# Editing a minibinder against a DUF4326 protein

Our target was a DUF4326 domain-containing protein from Actinomycetes. Its site was mostly loops, rich in arginine and lysine, with proline and aromatic rings offering nonpolar surface.

Here is the target: MAAPTRYQRSRRKGHHVPAGVTYVGRPTKWANPFGKQELRPRFGDGWREEAGRRFHRMIAERRAGDPSERGSAYPSDEEIRAELVGLDLSCWCPIPKKGEPDWCHAAALISIANDIDDPTLR

And here is our starting binder, a helical chain of 65 residues: MKFKLTEEEKEEIAKIMQEAFDKNPEKAVDILIDSGILPEDAKDEEDEELGETAVDYLEEKRKKQ

Backbone model:
């Protein structure tokens, strides 16, 4: 049984996200609370990876019983499972090369919703 | 403040935007500009900013009514 797939929404010609894929970026409630505006001034072109790492850390800390303010405000693991289990998800983040970790929060949401062990998480 | 969009309104915007991108990725921003969801200068913005731009734009229009 294959895990759900993460897609990149794009404006490029011929770059279509299949029908039925759920978008999880802004302004949905699923958006990564760590965004470009906050992070790009400090991290430059590395802001996307930093946003993804912060999202993963936020969830891990919440699961360990020490949620940040943003972690407390973000939909719970139970809500993520209930609404996103089995769904393919999309956001704007580039798709990583094969073998490289996907830092996009959409990939984290797939793992959370489907109880998938992701060895790239910290 | 009466001008802020509710969470339901933000989800509806996300749905409208998704429909435009699903239908025609290359033309989606133009379609959203023509329908009043995005400002004309949105065509020059990076992709990940478009959702927040739509919310801000619609809040500003509501404020000016």
């Amino acid at each position: 049984m294959a895990a759900p797939t993460r897609y990149q929404r794009s404006r490029r010609k011929g770059h279509h996200v299949p029908a039925g894929v759920t978008y999880v970026g802004r302004p949905t409630k699923w958006a990564n609370p760590f965004g470009k505006q906050e992070l790009r001034p400090r991290f430059g072109d590395g802001w996307r990876e930093e946003a993804g790492r912060r999202f993963h850390r936020m969830i891990a800390e919440r699961r360990a019983g020490d949620p940040s303010e943003r972690g407390s405000a973000y939909p719970s693991d139970e809500e993520i499972r209930a609404e996103l289990v089995g769904l393919d998800l999309s956001c704007w983040c580039p798709i990583p090369k094969k073998g490289e970790p996907d830092w996009c929060h959409a990939a984290a949401l797939i793992s959370i919703a489907n109880d998938i062990d992701d060895p790239t998480l910290r | 403040m009466k001008f802020k969009l509710t969470e339901e309104e933000k989800e509806e915007i996300a749905k409208i935007m998704q429909e435009a991108f699903d239908k025609n990725p290359e033309k989606a921003v133009d379609i959203l500009i023509d329908s009043g969801i995005l400002p004309e200068d949105a065509k020059d913005e990076e992709d990940e900013e478009l959702g927040e731009t739509a919310v801000d734009y619609l809040e500003e229009k509501r404020k000016k009514q």

All structures and binding effects you'll meet were computed, not measured. Each mutant was made from the running best and compared with it.

## p.Phe21Gln + p.Gly51Asp

The binder's Phe21, in helix 1, rested against target Arg9 and Trp92, while Gly51, in helix 4, grazed target Arg26 and Pro27. With both edits, predicted binding fell sharply. Gln21 turned to target Val17 and the Pro18 backbone, Asp51 gained nothing, and the pose shifted. Either the lost ring or the added charge could be responsible.

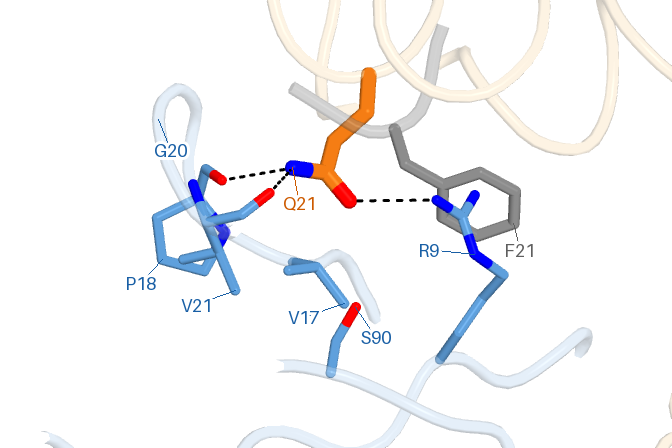
Here is p.Phe21Gln near target Arg9, Val17 and Pro18, with the old binder laid onto the new pose (old side chain gray, new orange, target blue). Here and below, any dashes link polar atoms that lie close in one sampled model; the discussion ignores those that don't recur across predictions.

## p.Glu11Ala + p.Glu48Asp

Glu11, in binder helix 1, hydrogen-bonded to the target's Lys29 backbone. Glu48, in helix 4, formed salt bridges with target Lys36 and Arg48 and touched Trp47 and Trp92. According to the model, these edits likely left binding unchanged. Ala11 lost its contact, but Asp48 kept both bridges, suggesting a shorter acid sufficed.

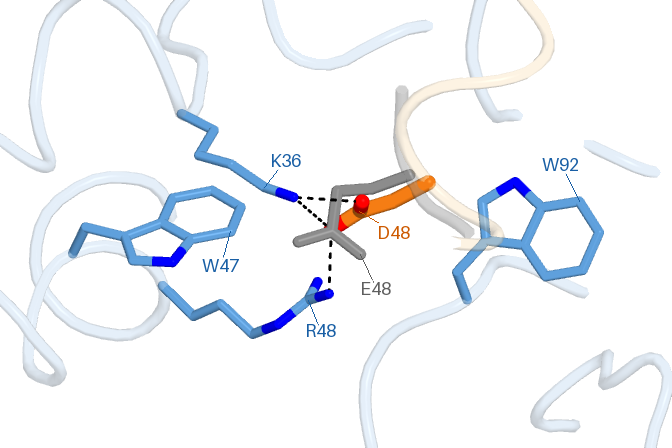
This is p.Glu48Asp with target Lys36, Trp47, Arg48 and Trp92.

## p.Glu48Lys

Now the same binder glutamate, facing target Lys36 and Arg48, had its charge reversed. Predicted binding was severely impaired. Lys48 held no steady contact and the pose shifted, probably because those positive neighbours repelled it.

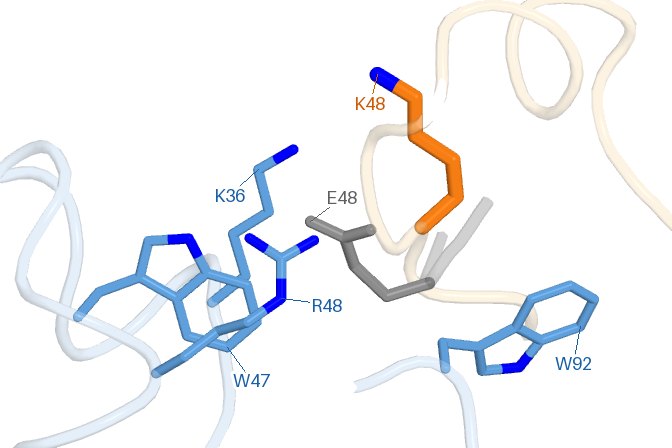
We see p.Glu48Lys with target Lys36, Trp47, Arg48 and Trp92.

## p.Lys43Glu

Lys43, in binder helix 3, hydrogen-bonded through its backbone to target Arg11. Modelled binding dropped far below the running best. The binder took a different pose, with Glu43's backbone bonding to target Arg48. A backbone contact doesn't readily explain such sensitivity to the side chain.

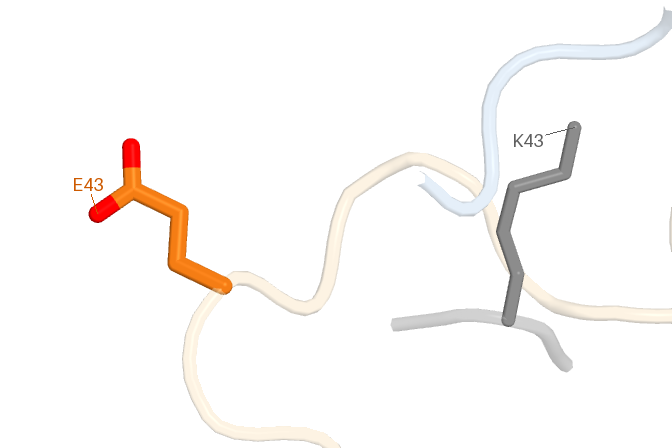
Here is p.Lys43Glu, with the old binder laid onto the new pose.

## p.Ala14Val

Ala14, in binder helix 1, sat against target Pro27. The model suggested no real effect on binding. Valine also reached target Tyr23 and Thr28, but contacts with target Trp92 were lost elsewhere, perhaps cancelling the gain.

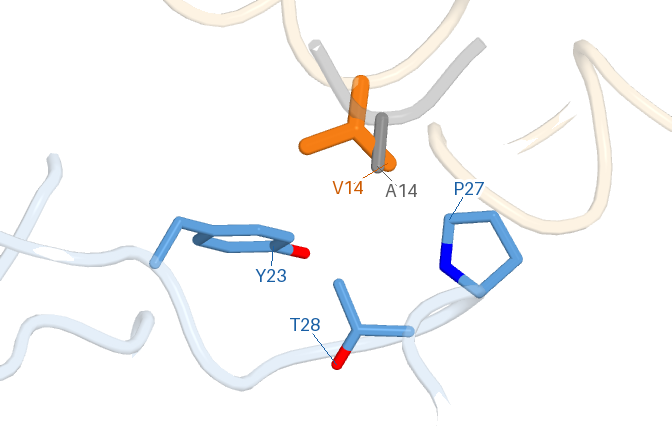
This is p.Ala14Val with target Tyr23, Pro27 and Thr28.

## p.Phe21His + p.Gly51Ala

Recall that binder Phe21 lay against target Arg9 and Trp92, and Gly51 skimmed target Arg26 and Pro27. Computed binding was greatly impaired. His21 touched target Arg9 and bonded to the Ser10 backbone but left Trp92, while Ala51 pressed against glycine's former neighbours. Weaker ring packing and crowding are both plausible, and this pair can't separate them.

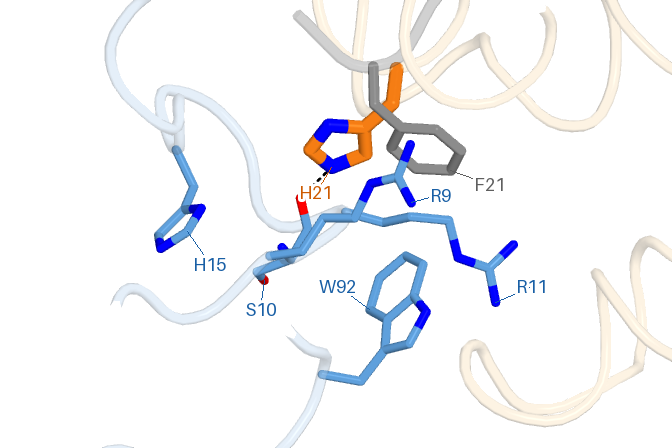
We see p.Phe21His with target Arg9, Ser10 and Trp92.

## p.Glu7Gln

Glu7, in binder helix 1, had no lasting target contact. Predicted binding went up, and this mutant became the running best. Gln7 hydrogen-bonded to the target's Pro27 backbone and leaned on Lys29. The likely reason is that an amide can donate a hydrogen bond to a backbone carbonyl, which a carboxylate cannot.

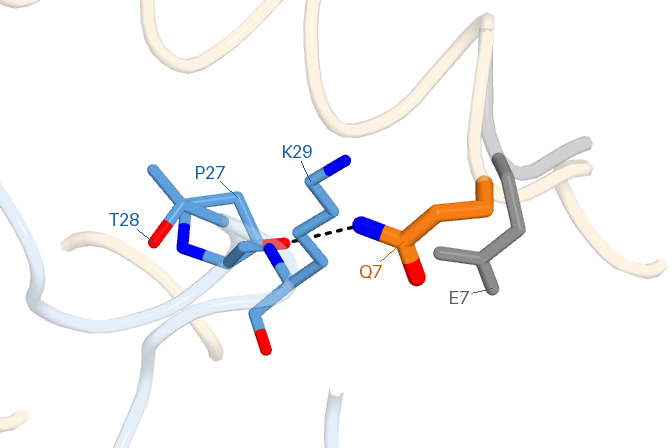
Here is p.Glu7Gln with target Pro27, Thr28 and Lys29.

## p.Glu45Lys + p.Glu52Asp

Glu45, in a binder loop, bonded through its backbone to target Arg11, and Glu52, in helix 4, paired with target Arg26. By the model's account, these edits likely enhanced binding, and both joined Gln7 in the running best. Both contacts persisted, and binder Asp47 gained a bond to the target's Arg11 backbone. Perhaps the acidic loop settled better, though we can't credit either edit alone.

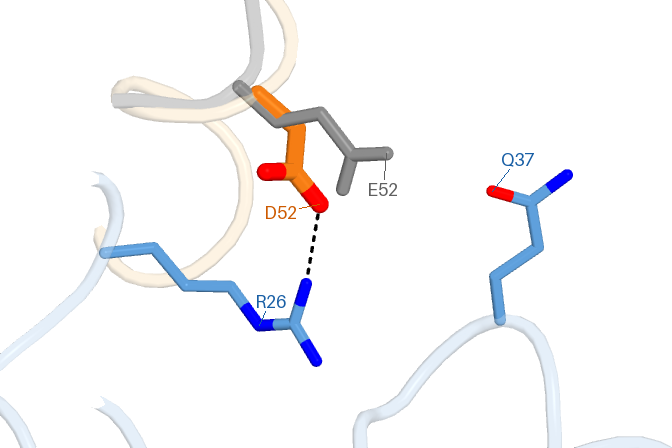
This is p.Glu52Asp with target Arg26 and Gln37.

## p.Glu11Asp + p.Asp47Asn

Binder Glu11 touched target Thr28 and the Lys29 backbone. Asp47, in helix 4, formed a salt bridge with target Arg11 and lay against Trp92. Predicted binding was preserved. Asp11 kept the backbone bond, and Asn47 hydrogen-bonded to both of its old partners, possibly making up for the lost bridge.

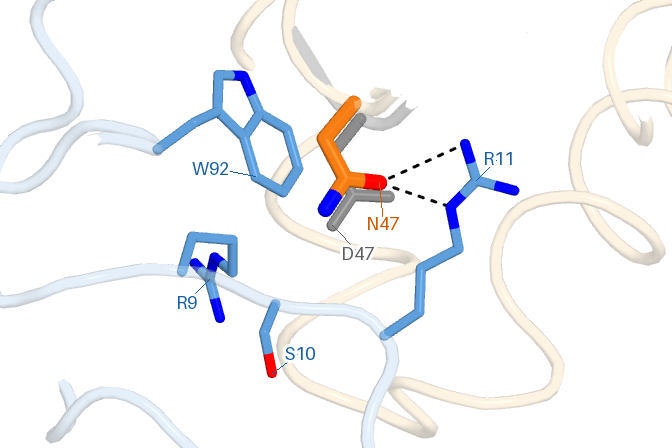
We see p.Asp47Asn with target Arg11 and Trp92.

## p.Gln7Tyr + p.Pro25Tyr

Binder Gln7 engaged target Pro27 and Lys29, while Pro25, in helix 2, met target Arg11. Modelled binding went down. Tyr7 lost the hydrogen bond to Pro27, and Tyr25 moved to target Arg9, His16 and Val17. Those new contacts may not have repaid the missing bond or proline's rigidity.

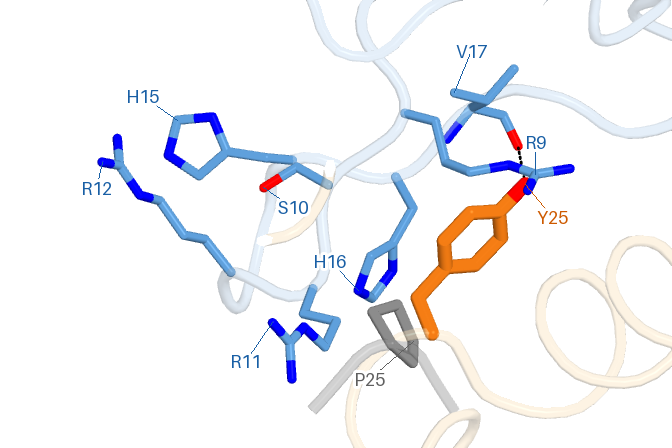
Here is p.Pro25Tyr with target Arg9, Arg11, His16 and Val17.

## p.Val55Thr

Val55, in binder helix 4, rested on target Pro27. The model indicated that binding likely stayed level. The more polar threonine only brushed that proline, so this contact probably contributed little.

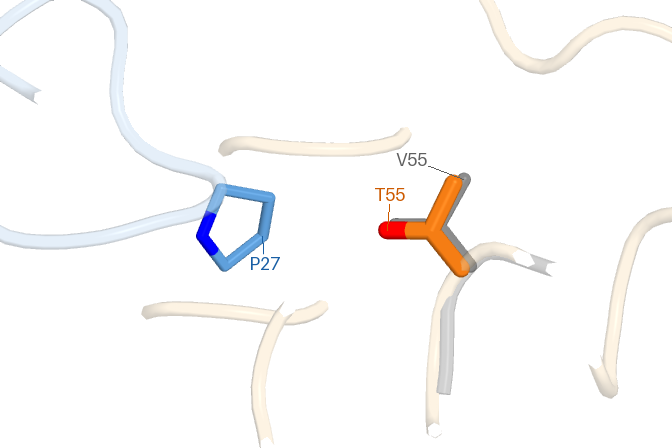
This is p.Val55Thr with target Pro27.

## p.Asp47Asn

This time binder Asp47, the partner of target Arg11 and Trp92, changed alone. Computed binding was maintained. Asn47 touched both and hydrogen-bonded to the arginine, suggesting that a neutral polar group could serve here.

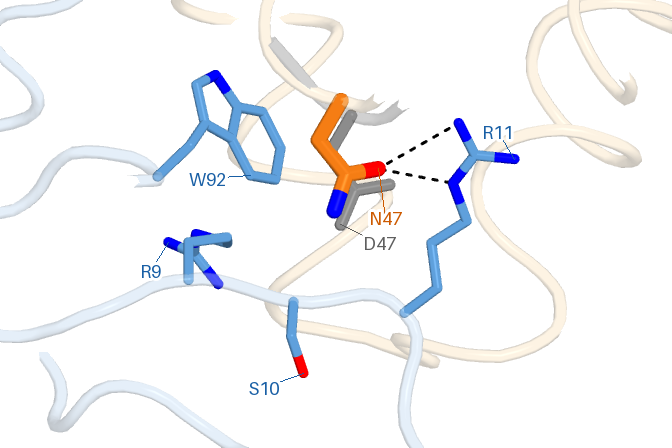
We see p.Asp47Asn with target Arg9, Ser10, Arg11 and Trp92.

## p.Glu49Asp

Glu49, in binder helix 4, lay along target Lys36 and formed a salt bridge with it. Predicted binding was flat. Asp49 gave up the packing but kept the bridge, presumably the more useful part.

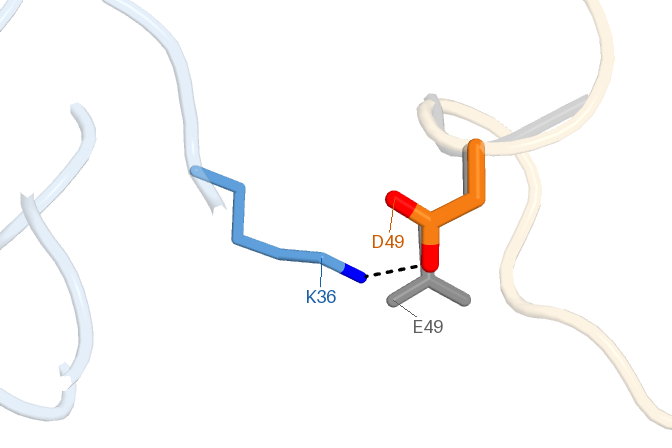
Here is p.Glu49Asp with target Lys36.

## p.Ala28Gly

Ala28, in binder helix 2, made no consistent target contact. From the model, the edit likely made no difference. Glycine made no contact either, which may explain the tolerance, although binder Glu48 lost its bridge to target Lys36.

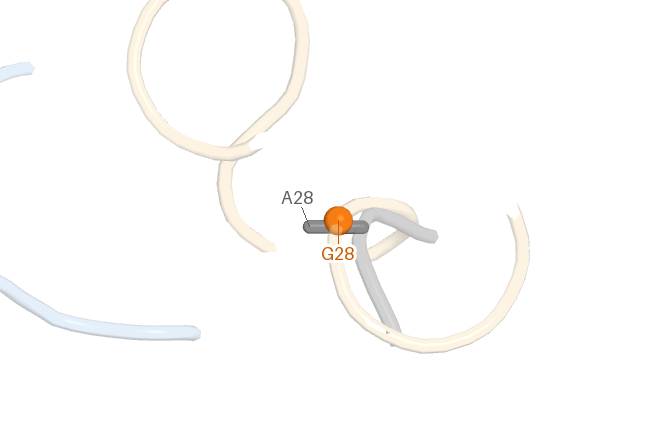
This is p.Ala28Gly, with no target residue close enough to draw.

## p.Glu46Arg

Glu46, in the binder loop, now only grazed target Arg11 and Lys36. Modelled binding was preserved. Arg46 brought a like charge near that lysine, but a loosely engaged loop position could probably accommodate it.

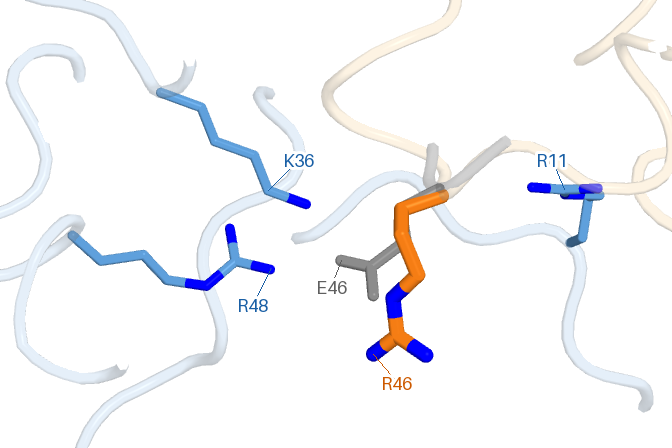
We see p.Glu46Arg with target Arg11, Lys36 and Arg48.

## p.Asp47Asn + p.Glu49Asp

These binder acids paired with target Arg11 and Lys36, respectively. With both edited, predicted binding stayed even with the running best. Asn47 hydrogen-bonded to target Arg11 and Trp92, and Asp49 kept its bridge, so each apparently remained an adequate substitute.

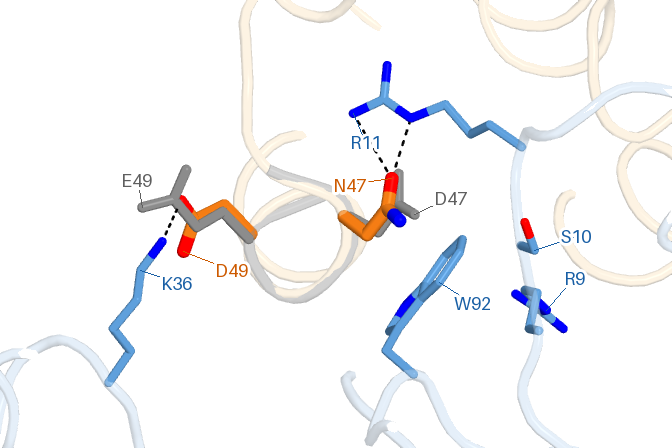
Here is p.Asp47Asn + p.Glu49Asp with target Arg11, Lys36 and Trp92.

## p.Asp22Leu + p.Glu26Tyr

Asp22, in binder helix 1, bridged to target Arg9. Glu26, in helix 2, touched target Lys13 and shared a backbone bond with Arg11. The model pointed to little change in binding. Leu22 met target Ala19, and Tyr26 kept only Lys13, so nonpolar contact may have offset the lost polar bonds.

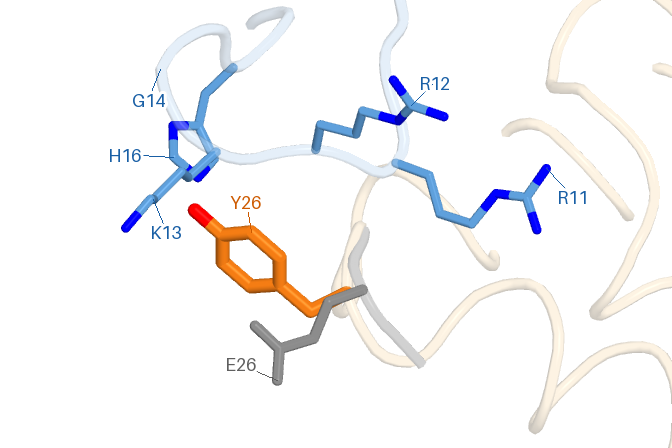
This is p.Glu26Tyr with target Arg11 and Lys13.

## p.Lys10Gln + p.Phe21Leu

In binder helix 1, Lys10 touched target Pro27, and Phe21 now spanned target Arg9, Ser10, Arg11 and Trp92. Computed binding was retained. Gln10 stayed on the proline, and Leu21 held Arg9 and Trp92. Unlike glutamine or histidine, leucine kept the tryptophan contact, hinting that hydrophobicity mattered more than aromaticity.

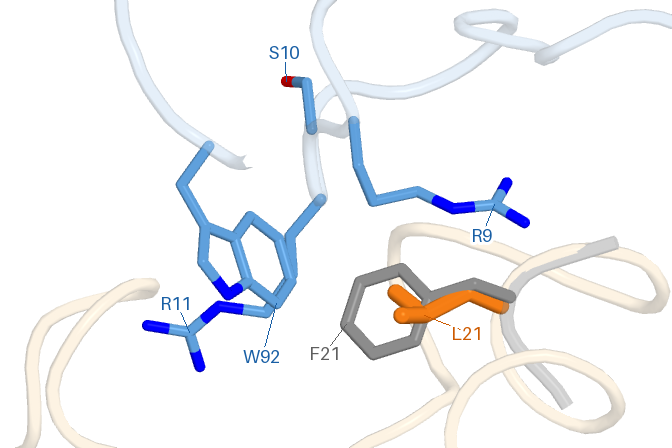
We see p.Phe21Leu with target Arg9, Ser10, Arg11 and Trp92.

## p.Gly51Asn

Binder Gly51, scarcely touching target Arg26 and Pro27, now changed alone. Predicted binding was badly impaired. Asn51 hydrogen-bonded to target Tyr23 and the Arg26 backbone and pressed on Pro27, yet packing against target Lys29 and Lys36 was lost elsewhere. A side chain here probably disturbed the close approach of helix 4, which would also fit the aspartate and alanine mutants.

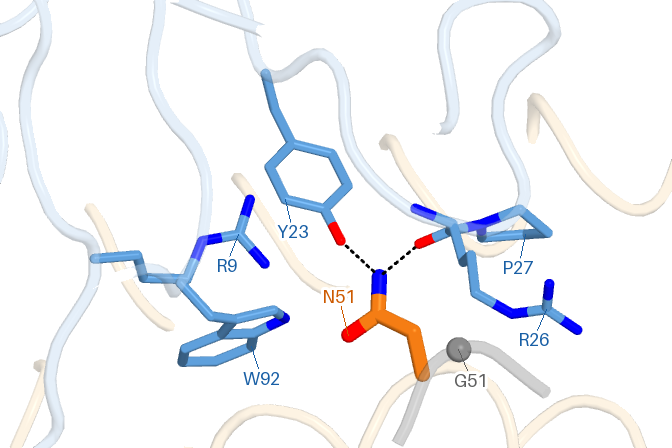
Here is p.Gly51Asn with target Tyr23, Arg26 and Pro27.

## p.Glu7Gln + p.Glu45Lys + p.Glu52Asp

Our overall best carried these three edits. It was predicted to bind far better than the start, with a confidently modelled interface.

Here is its sequence: MKFKLTQEEKEEIAKIMQEAFDKNPEKAVDILIDSGILPEDAKDKEDEELGDTAVDYLEEKRKKQ

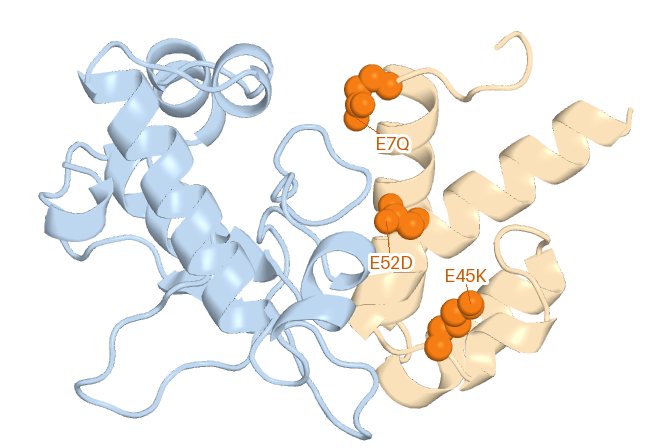
The whole complex shows the target in pale blue, the binder in pale orange and the edited side chains as orange spheres.

So what does this target want? Along binder helix 1, the predictions favored glutamine at 7, bonding to the target's Pro27 backbone. They also seemed to favor a hydrophobic residue at 21 against target Arg9 and Trp92, although its polar replacements always came with an edit at 51. Along helix 4, they favored an acid at 48 facing target Lys36 and Arg48, and glycine at 51. Binder Lys45 and Asp52 were favored as a pair, while position 47 could engage target Arg11 as aspartate or asparagine, and 49 accepted either acid.

They argued against lysine at binder position 48, glutamate at 43, tyrosines at 7 and 25 together, and every side chain tried at 51, even one that added hydrogen bonds.